# Fitting a Helical Minibinder to a TumE Family Protein

A surface that mixes nonpolar and polar side chains poses a chemical problem: a binder must cover the greasy patches without stranding charges or hydrogen-bonding groups away from water. The target, a TumE family toxin-antitoxin protein from Bacillales, offered such a surface, built from helices, strands and loops. All structures and binding changes described here were computed, not measured.

Target sequence: MDVREGDSTSRASTMYAQRKTLLLVDGSKLFVHERLEKNRIDFYQYDWVTANDKSILKFHSEPHEDVDYQTATEPHHIHPPEAAKLTNKDRLANRYHQDLFSIIEFIRLHILAKSVT

Starting binder: QAARRRVLRRMVERGERVAREYGIEEAFREAYRLMRAYERSGDLDSETAQAVFTLAMLAVDELFNEAERRQ

Predicted starting complex, target first:
């Protein structure tokens, strides 16, 4: 795993926001955007994409006022892969993948499953 | 659409059972084998099969975490 500065917008981190790109062993990437308030994450976006920037899963915490976009874990939600969406409003509840460590663990298991012969 | 949901359900059910008996790594491997089988049979195209596999693994991992935290 390798780390570089900037998220999917190519904007760099600031005192109030961490923006990084994690380069993963299978060639996929994890874009990290965390807004900080008093050294705590106030809001996050973790976007897992292929080497060609095609979305695999997105883990976001921005609140939605339109209830059609809300899940049982509002404001935490997951954007499913585009190929699996029924509508552009499809969101999944997010109970256990709300931090970088948990997401990296999931990604590692997903990658390992594909490497078995 | 109905095929995607059916396949997703089957992967999650199989993965949850395997996770309980053999652990989460084996559940992910079993779901991947199922994904490849559905892809080879033509039941799902490659892109859809990969998407369904990813969703299935997310669901199995969440169920596994839920079981670990139960009181």
């Amino acid at each position: 795993m390798d780390v570089r500065e900037g998220d999917s917008t190519s904007r760099a981190s600031t005192m109030y926001a961490q923006r990084k790109t994690l380069l993963l062993v299978d060639g996929s990437k994890l874009f990290v955007h965390e807004r900080l308030e008093k050294n705590r994450i106030d809001f996050y976006q973790y976007d897992w994409v292929t080497a060609n920037d095609k979305s695999i899963l997105k883990f976001h915490s921005e609140p939605h006022e339109d209830v059609d976009y809300q899940t049982a874990t509002e404001p935490h939600h997951i954007h499913p892969p585009e190929a699996a969406k029924l509508t552009n409003k499809d969101r999944l509840a997010n109970r256990y993948h709300q931090d970088l460590f948990s997401i990296i663990e999931f990604i590692r298991l997903h990658i390992l499953a594909k490497s078995v012969t | 659409q109905a095929a995607r949901r059916r396949v997703l359900r089957r992967m999650v059910e199989r993965g949850e059972r395997v996770a309980r008996e053999y652990g989460i790594e084996e559940a992910f491997r079993e779901a991947y084998r199922l994904m490849r089988a559905y892809e080879r049979s033509g039941d799902l195209d490659s892109e859809t099969a990969q998407a369904v596999f990813t969703l299935a693994m997310l669901a199995v991992d969440e169920l596994f975490n839920e079981a670990e935290r139960r009181q």

Helix 2 of the 71-residue binder lay along the target's C-terminal helix, around Leu109 and Ala113. Helix 3 ran across target Pro81, Phe106 and His110 toward Tyr96. Each variant was compared with the parent sequence, the best design up to that point, and its mutations were carried forward only if it ranked higher. Mutations always refer to the binder.

## 1. R4V and T48Y

R4V with T48Y was predicted to diminish binding sharply. In helix 1, Arg4 had hydrogen-bonded to the backbone of target Ala83. Valine cannot make that side-chain bond and lay against target Thr117 instead, suggesting a shifted pose. Position 48 only grazed Ala83 before and after, but neither mutation could be blamed separately.

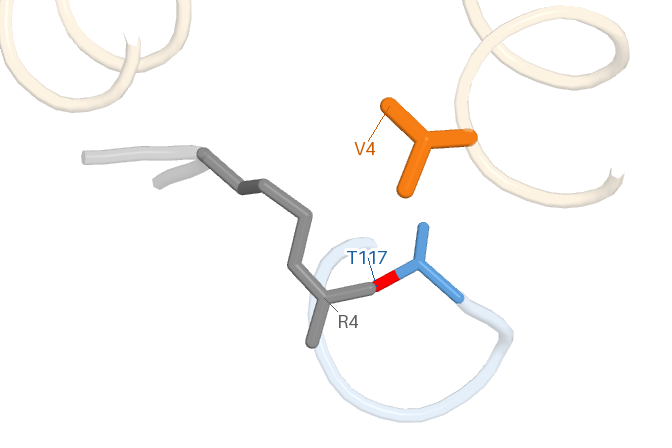
R4V near target Thr117, with the old binder laid onto the new pose; close-ups show old side chains in gray, new ones in orange and target residues in blue. Dashes in these pictures mark polar contacts in a single prediction; the text follows the consensus of the predictions, so the two can differ.

## 2. Q1Y and N65F

The combination of Q1Y and N65F scored far below the parent sequence. The binder's first residue remained marginal to target Leu86, while Phe65 in helix 3 kept asparagine's contact with target Tyr96 and added His97. The contacts offered no clear explanation for the drop.

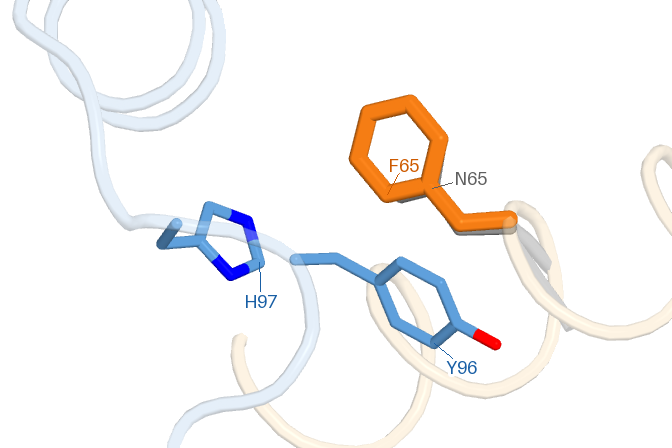
N65F with target Tyr96 and His97.

## 3. D61V

D61V brought a predicted gain and was carried forward. Asp61 in helix 3 had touched target His97 and Phe106, hydrogen-bonding to the histidine. Valine gave up the bond but kept both neighbors. Burying a carboxylate beside a phenyl ring is costly, so removing the charge may have been worth more than the bond.

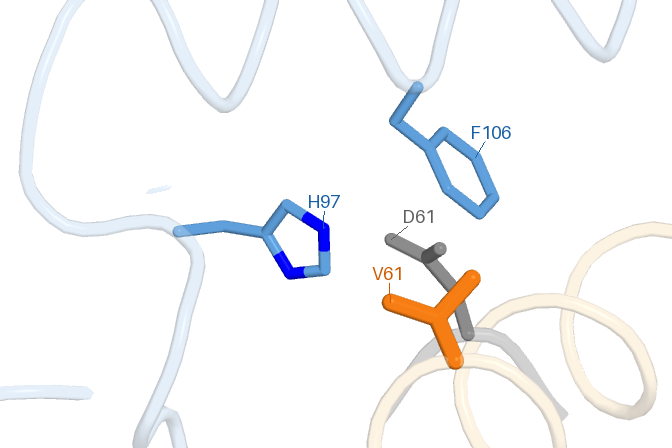
D61V with target His97 and Phe106.

## 4. L58Q

L58Q ranked lower than the new parent sequence. Leu58 in helix 3 had nestled against target Leu57, Ile78 and Phe106. Glutamine retained only Ile78 of these and hydrogen-bonded to target His97, apparently a poor exchange in so hydrophobic a pocket.

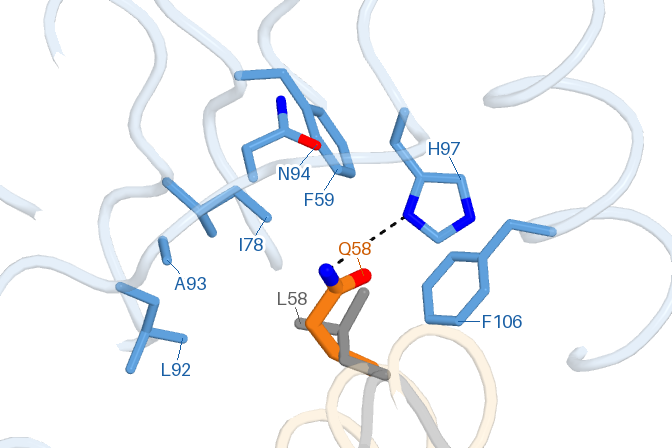
L58Q among target residues including Ile78, His97 and Phe106.

## 5. Y32L

Y32L produced a large predicted loss. Tyr32 in helix 2 had covered target Ala113 and Lys114, whereas leucine reached only Lys114. Binder Ile24 and Glu25 also left target Leu109, suggesting that the helix sat less well along its partner.

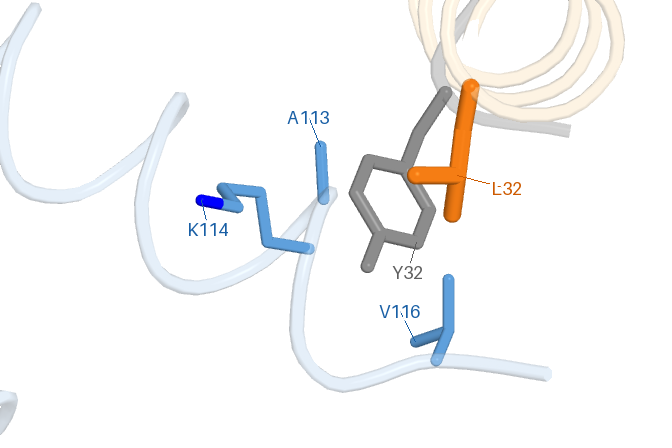
Y32L with target Ala113, Lys114 and Val116.

## 6. L58M and E62G

Together, L58M and E62G were predicted to diminish binding. Met58 lost target Ile78, kept Leu57 and Phe106, and added Phe59 and His97. Gly62 surrendered glutamate's salt bridge to target Arg95 and most of its contact with Tyr96. Glycine also tends to destabilize helices, but either mutation could have been responsible.

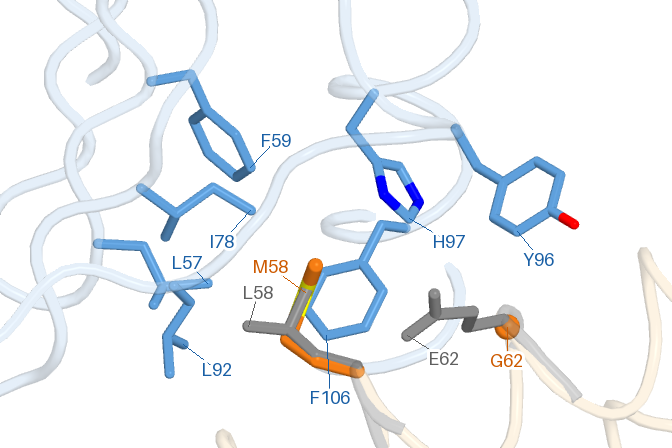
L58M and E62G with target residues including Phe59, Ile78, Tyr96 and Phe106.

## 7. E25Y

E25Y left predicted binding essentially unchanged and was not retained. The helix 2 tyrosine kept glutamate's contact with target Leu109 and added Leu112, while binder Ile24 lost Leu109. Extra nonpolar surface here brought no net advantage.

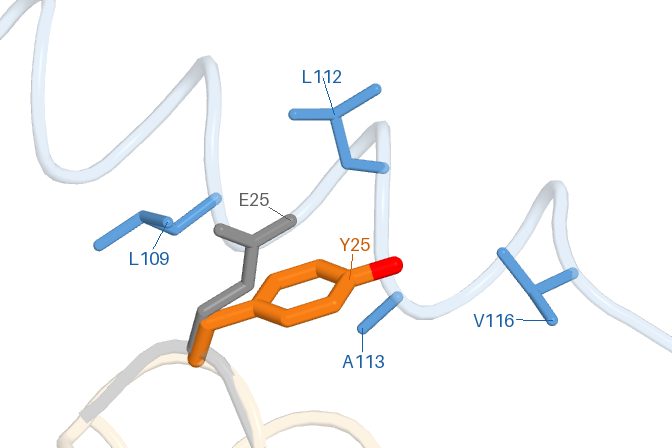
E25Y with target Leu109, Leu112, Ala113 and Val116.

## 8. T54L and L55Y

The variant carrying T54L and L55Y ranked much lower. Thr54 in helix 3 had touched target Leu57 and hydrogen-bonded to His110; leucine reached Trp48, Leu57 and Pro81 but lost the histidine. Tyr55 kept leucine's contacts with target Pro80 and Ala84, trading Pro81 for Leu92. The missing bond, the added bulk or both may have mattered.

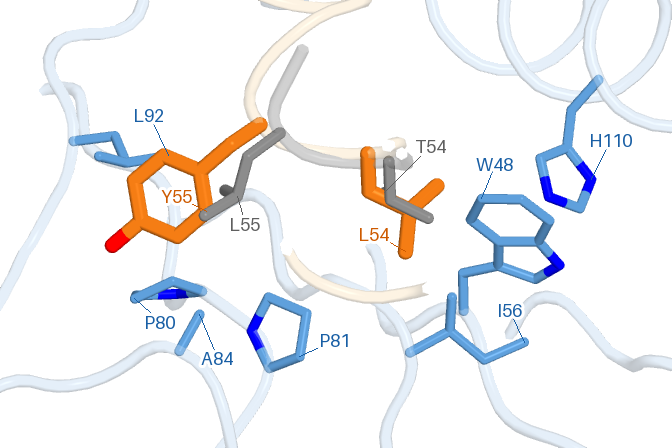
T54L and L55Y with target residues including Trp48, Pro81, Leu92 and His110.

## 9. L58I

L58I scored below the parent sequence. Isoleucine preserved all three of leucine's partners and added target Phe59, but binder Leu55 moved off target Pro81 and Ala84 and onto Leu92. Branching closer to the backbone may have disturbed the helix's fit, suggesting that shape mattered as well as hydrophobicity.

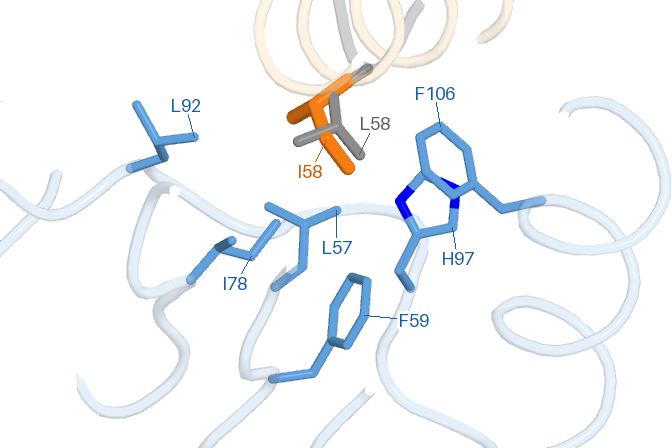
L58I among target residues including Leu57, Phe59, Ile78 and Phe106.

## 10. Y32A and M57L

Y32A with M57L was predicted to boost binding, and both joined the parent sequence. Ala32 kept target Ala113 and exchanged Lys114 for Thr117. In helix 3, binder Leu57 touched target Phe106 and His110, where methionine had reached only Phe106 in the preceding parent. Binder Arg36 and Gln50 gained hydrogen bonds to target Lys114, the former through the lysine's backbone. Removing the ring may have allowed a closer approach, although the two mutations' contributions were not separated.

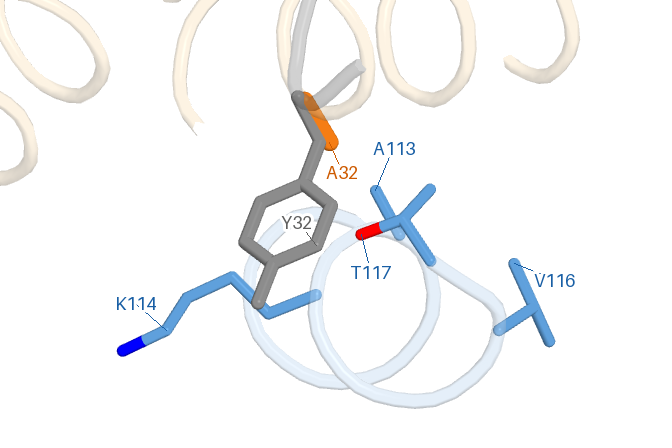
Y32A with target Ala113, Lys114, Val116 and Thr117.

## 11. E25R and F28M

A steep predicted loss followed E25R with F28M. Phe28 in helix 2 had spanned target Phe106, Leu109 and His110, but methionine held only Leu109. Arg25 merely brushed target Leu109 and Leu112, weakening the contact that glutamate had made with Leu109. Both positions thus covered less of the target helix.

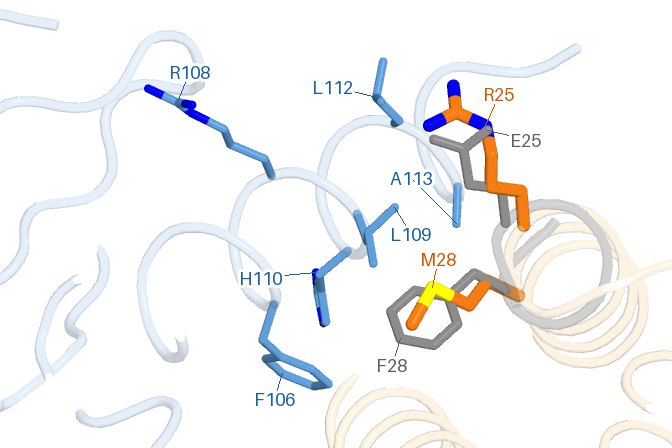
F28M and E25R with target residues including Phe106, Leu109, His110 and Leu112.

## 12. F28N and E62R

F28N with E62R fell far below the parent sequence in the ranking. Small, polar Asn28 lost target Phe106 and His110 and only skimmed Leu109 and Ala113. Arg62 stayed against target Tyr96, but its reversed charge ended the salt bridge to Arg95. Each was a plausible contributor.

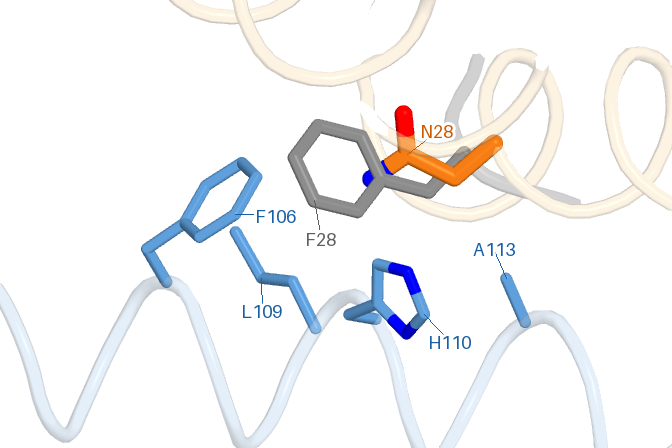
F28N with target Phe106, Leu109, His110 and Ala113.

## 13. F28E and F53M

Combining F28E and F53M was predicted to diminish binding greatly. Glu28 retained only target Leu109, placing a charge beside a hydrophobic patch. In helix 3, Met53 kept target His110 but lost phenylalanine's contact with Lys114. Two rings had left the neighborhood of His110 at once, so their costs could not be distinguished.

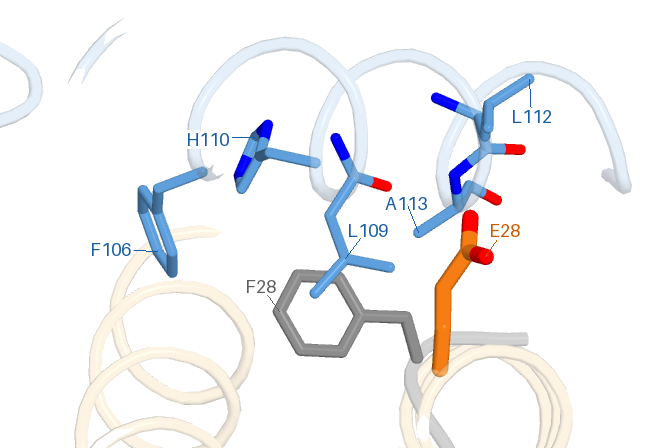
F28E with target residues including Phe106, Leu109 and His110.

## 14. F28M

F28M alone scored far below the parent sequence. Methionine again touched target Leu109 without reaching Phe106 or His110, so variant 11 had not needed E25R to incur a large drop. All three replacements tried here lost those same two partners, suggesting a need for a broad, flat ring.

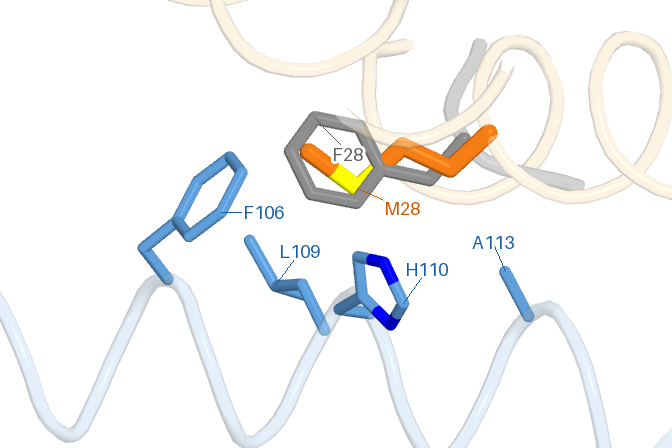
F28M with target Phe106, Leu109, His110 and Ala113.

## 15. A32L

A32L gave a large predicted loss. Leucine touched target Lys114 in place of Ala113 and Thr117, binder Arg29 lost target Ala113 and Val116, and binder Arg36 lost its bond to the Lys114 backbone. Leucine had also ranked far below the larger tyrosine, so its branched shape was a likelier cause than size alone.

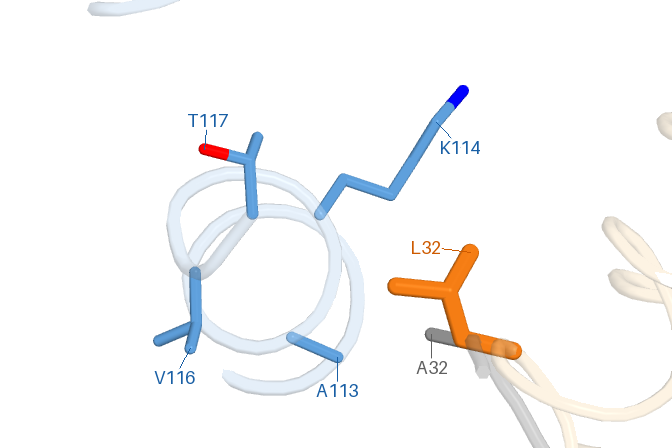
A32L with target Ala113, Lys114, Val116 and Thr117.

## 16. L57R

L57R ranked much lower. Binder Leu57 had rested against target Phe106 and His110, and a long, charged side chain probably suited that spot poorly. The variant could not be placed reliably on the target, so its new contacts were unknown.

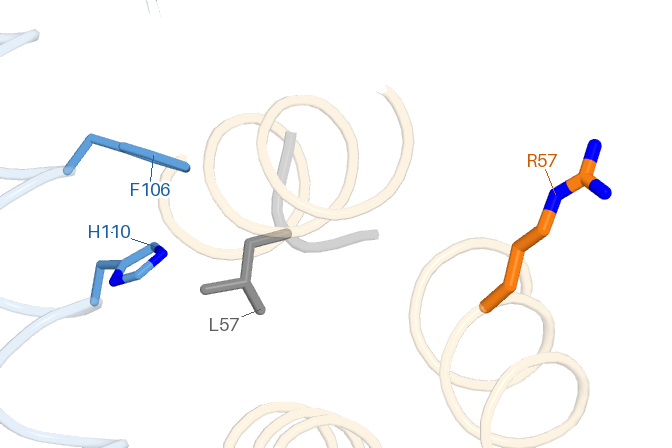
L57R with target Phe106 and His110, the variant laid onto the earlier design's pose.

## 17. F53A and L55F

For F53A with L55F, the predicted loss was severe. Alanine removed a ring that had met target His110 and Lys114, while phenylalanine enlarged a side chain fitted against target Pro80, Pro81 and Ala84. A gap on one side and crowding on the other were plausible, but the pose was too uncertain to show either.

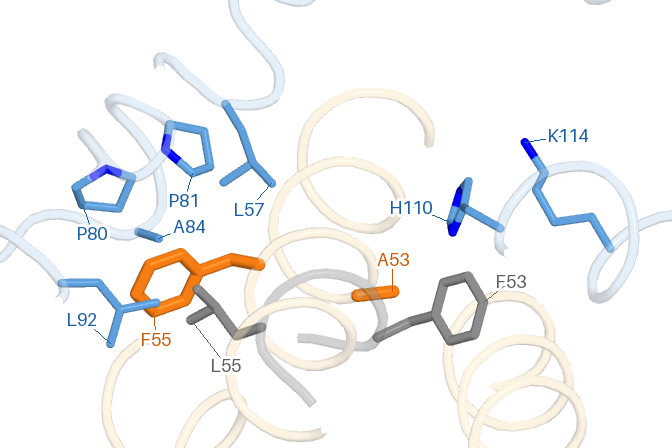
L55F and F53A with target residues including Pro80, Pro81, His110 and Lys114.

## 18. R4K

R4K scored level with the parent sequence and was not adopted. Lysine preserved arginine's hydrogen bond to the backbone of target Ala83, suggesting that either long, positively charged donor could serve.

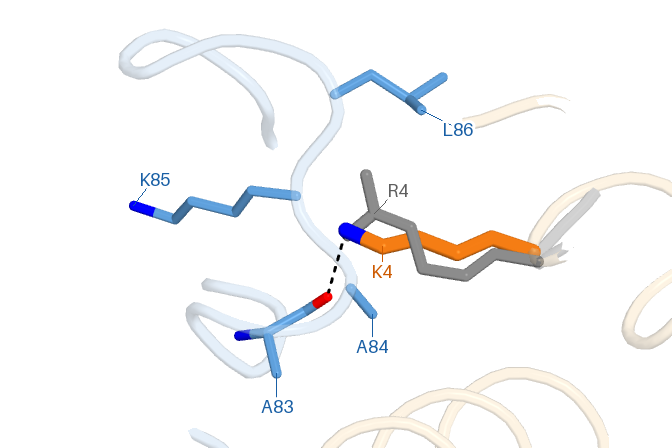
R4K with target Ala83, Ala84, Lys85 and Leu86.

## The final design

The best design carried Y32A, M57L and D61V. It ranked far higher than the starting binder, and its interface was modelled with confidence.

Final binder: QAARRRVLRRMVERGERVAREYGIEEAFREAARLMRAYERSGDLDSETAQAVFTLALLAVVELFNEAERRQ

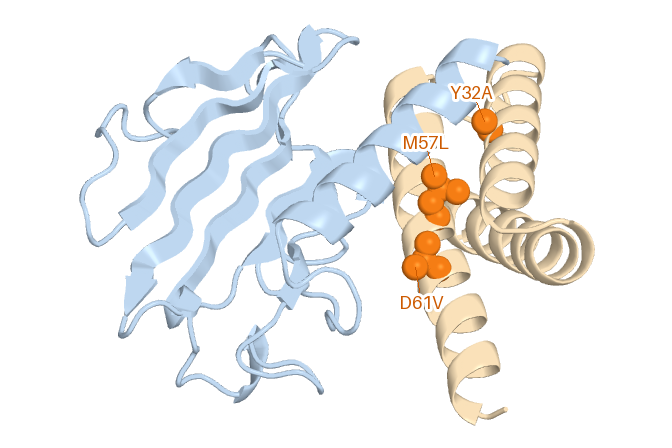
The final complex, with the target in pale blue, the binder in pale orange and side chains that differ from the start as orange spheres.

## What the target wanted from a binder

The predictions favored a nonpolar core around target Phe106. Binder Phe28 bridged it to Leu109 and His110, Leu58 filled the pocket beside Ile78, and uncharged Val61 lay next to His97. Leucine at binder position 57 and alanine at 32 were favored as a pair.

Around that core, the best design kept Phe53 against target His110 and Lys114, Thr54 hydrogen-bonded to His110, Leu55 on the target's Pro80 and Pro81, and Glu62 paired with target Arg95. These four were changed only alongside other mutations, so their individual importance remained uncertain. Binder position 4 accepted arginine or lysine, and position 25 glutamate or tyrosine.

The predictions disfavored replacing the ring at binder position 28, placing a charge at 57 or 61, putting leucine at 32, and exchanging Leu58 for glutamine or even isoleucine. Matching the shape of each patch appeared to count for more than reaching additional residues.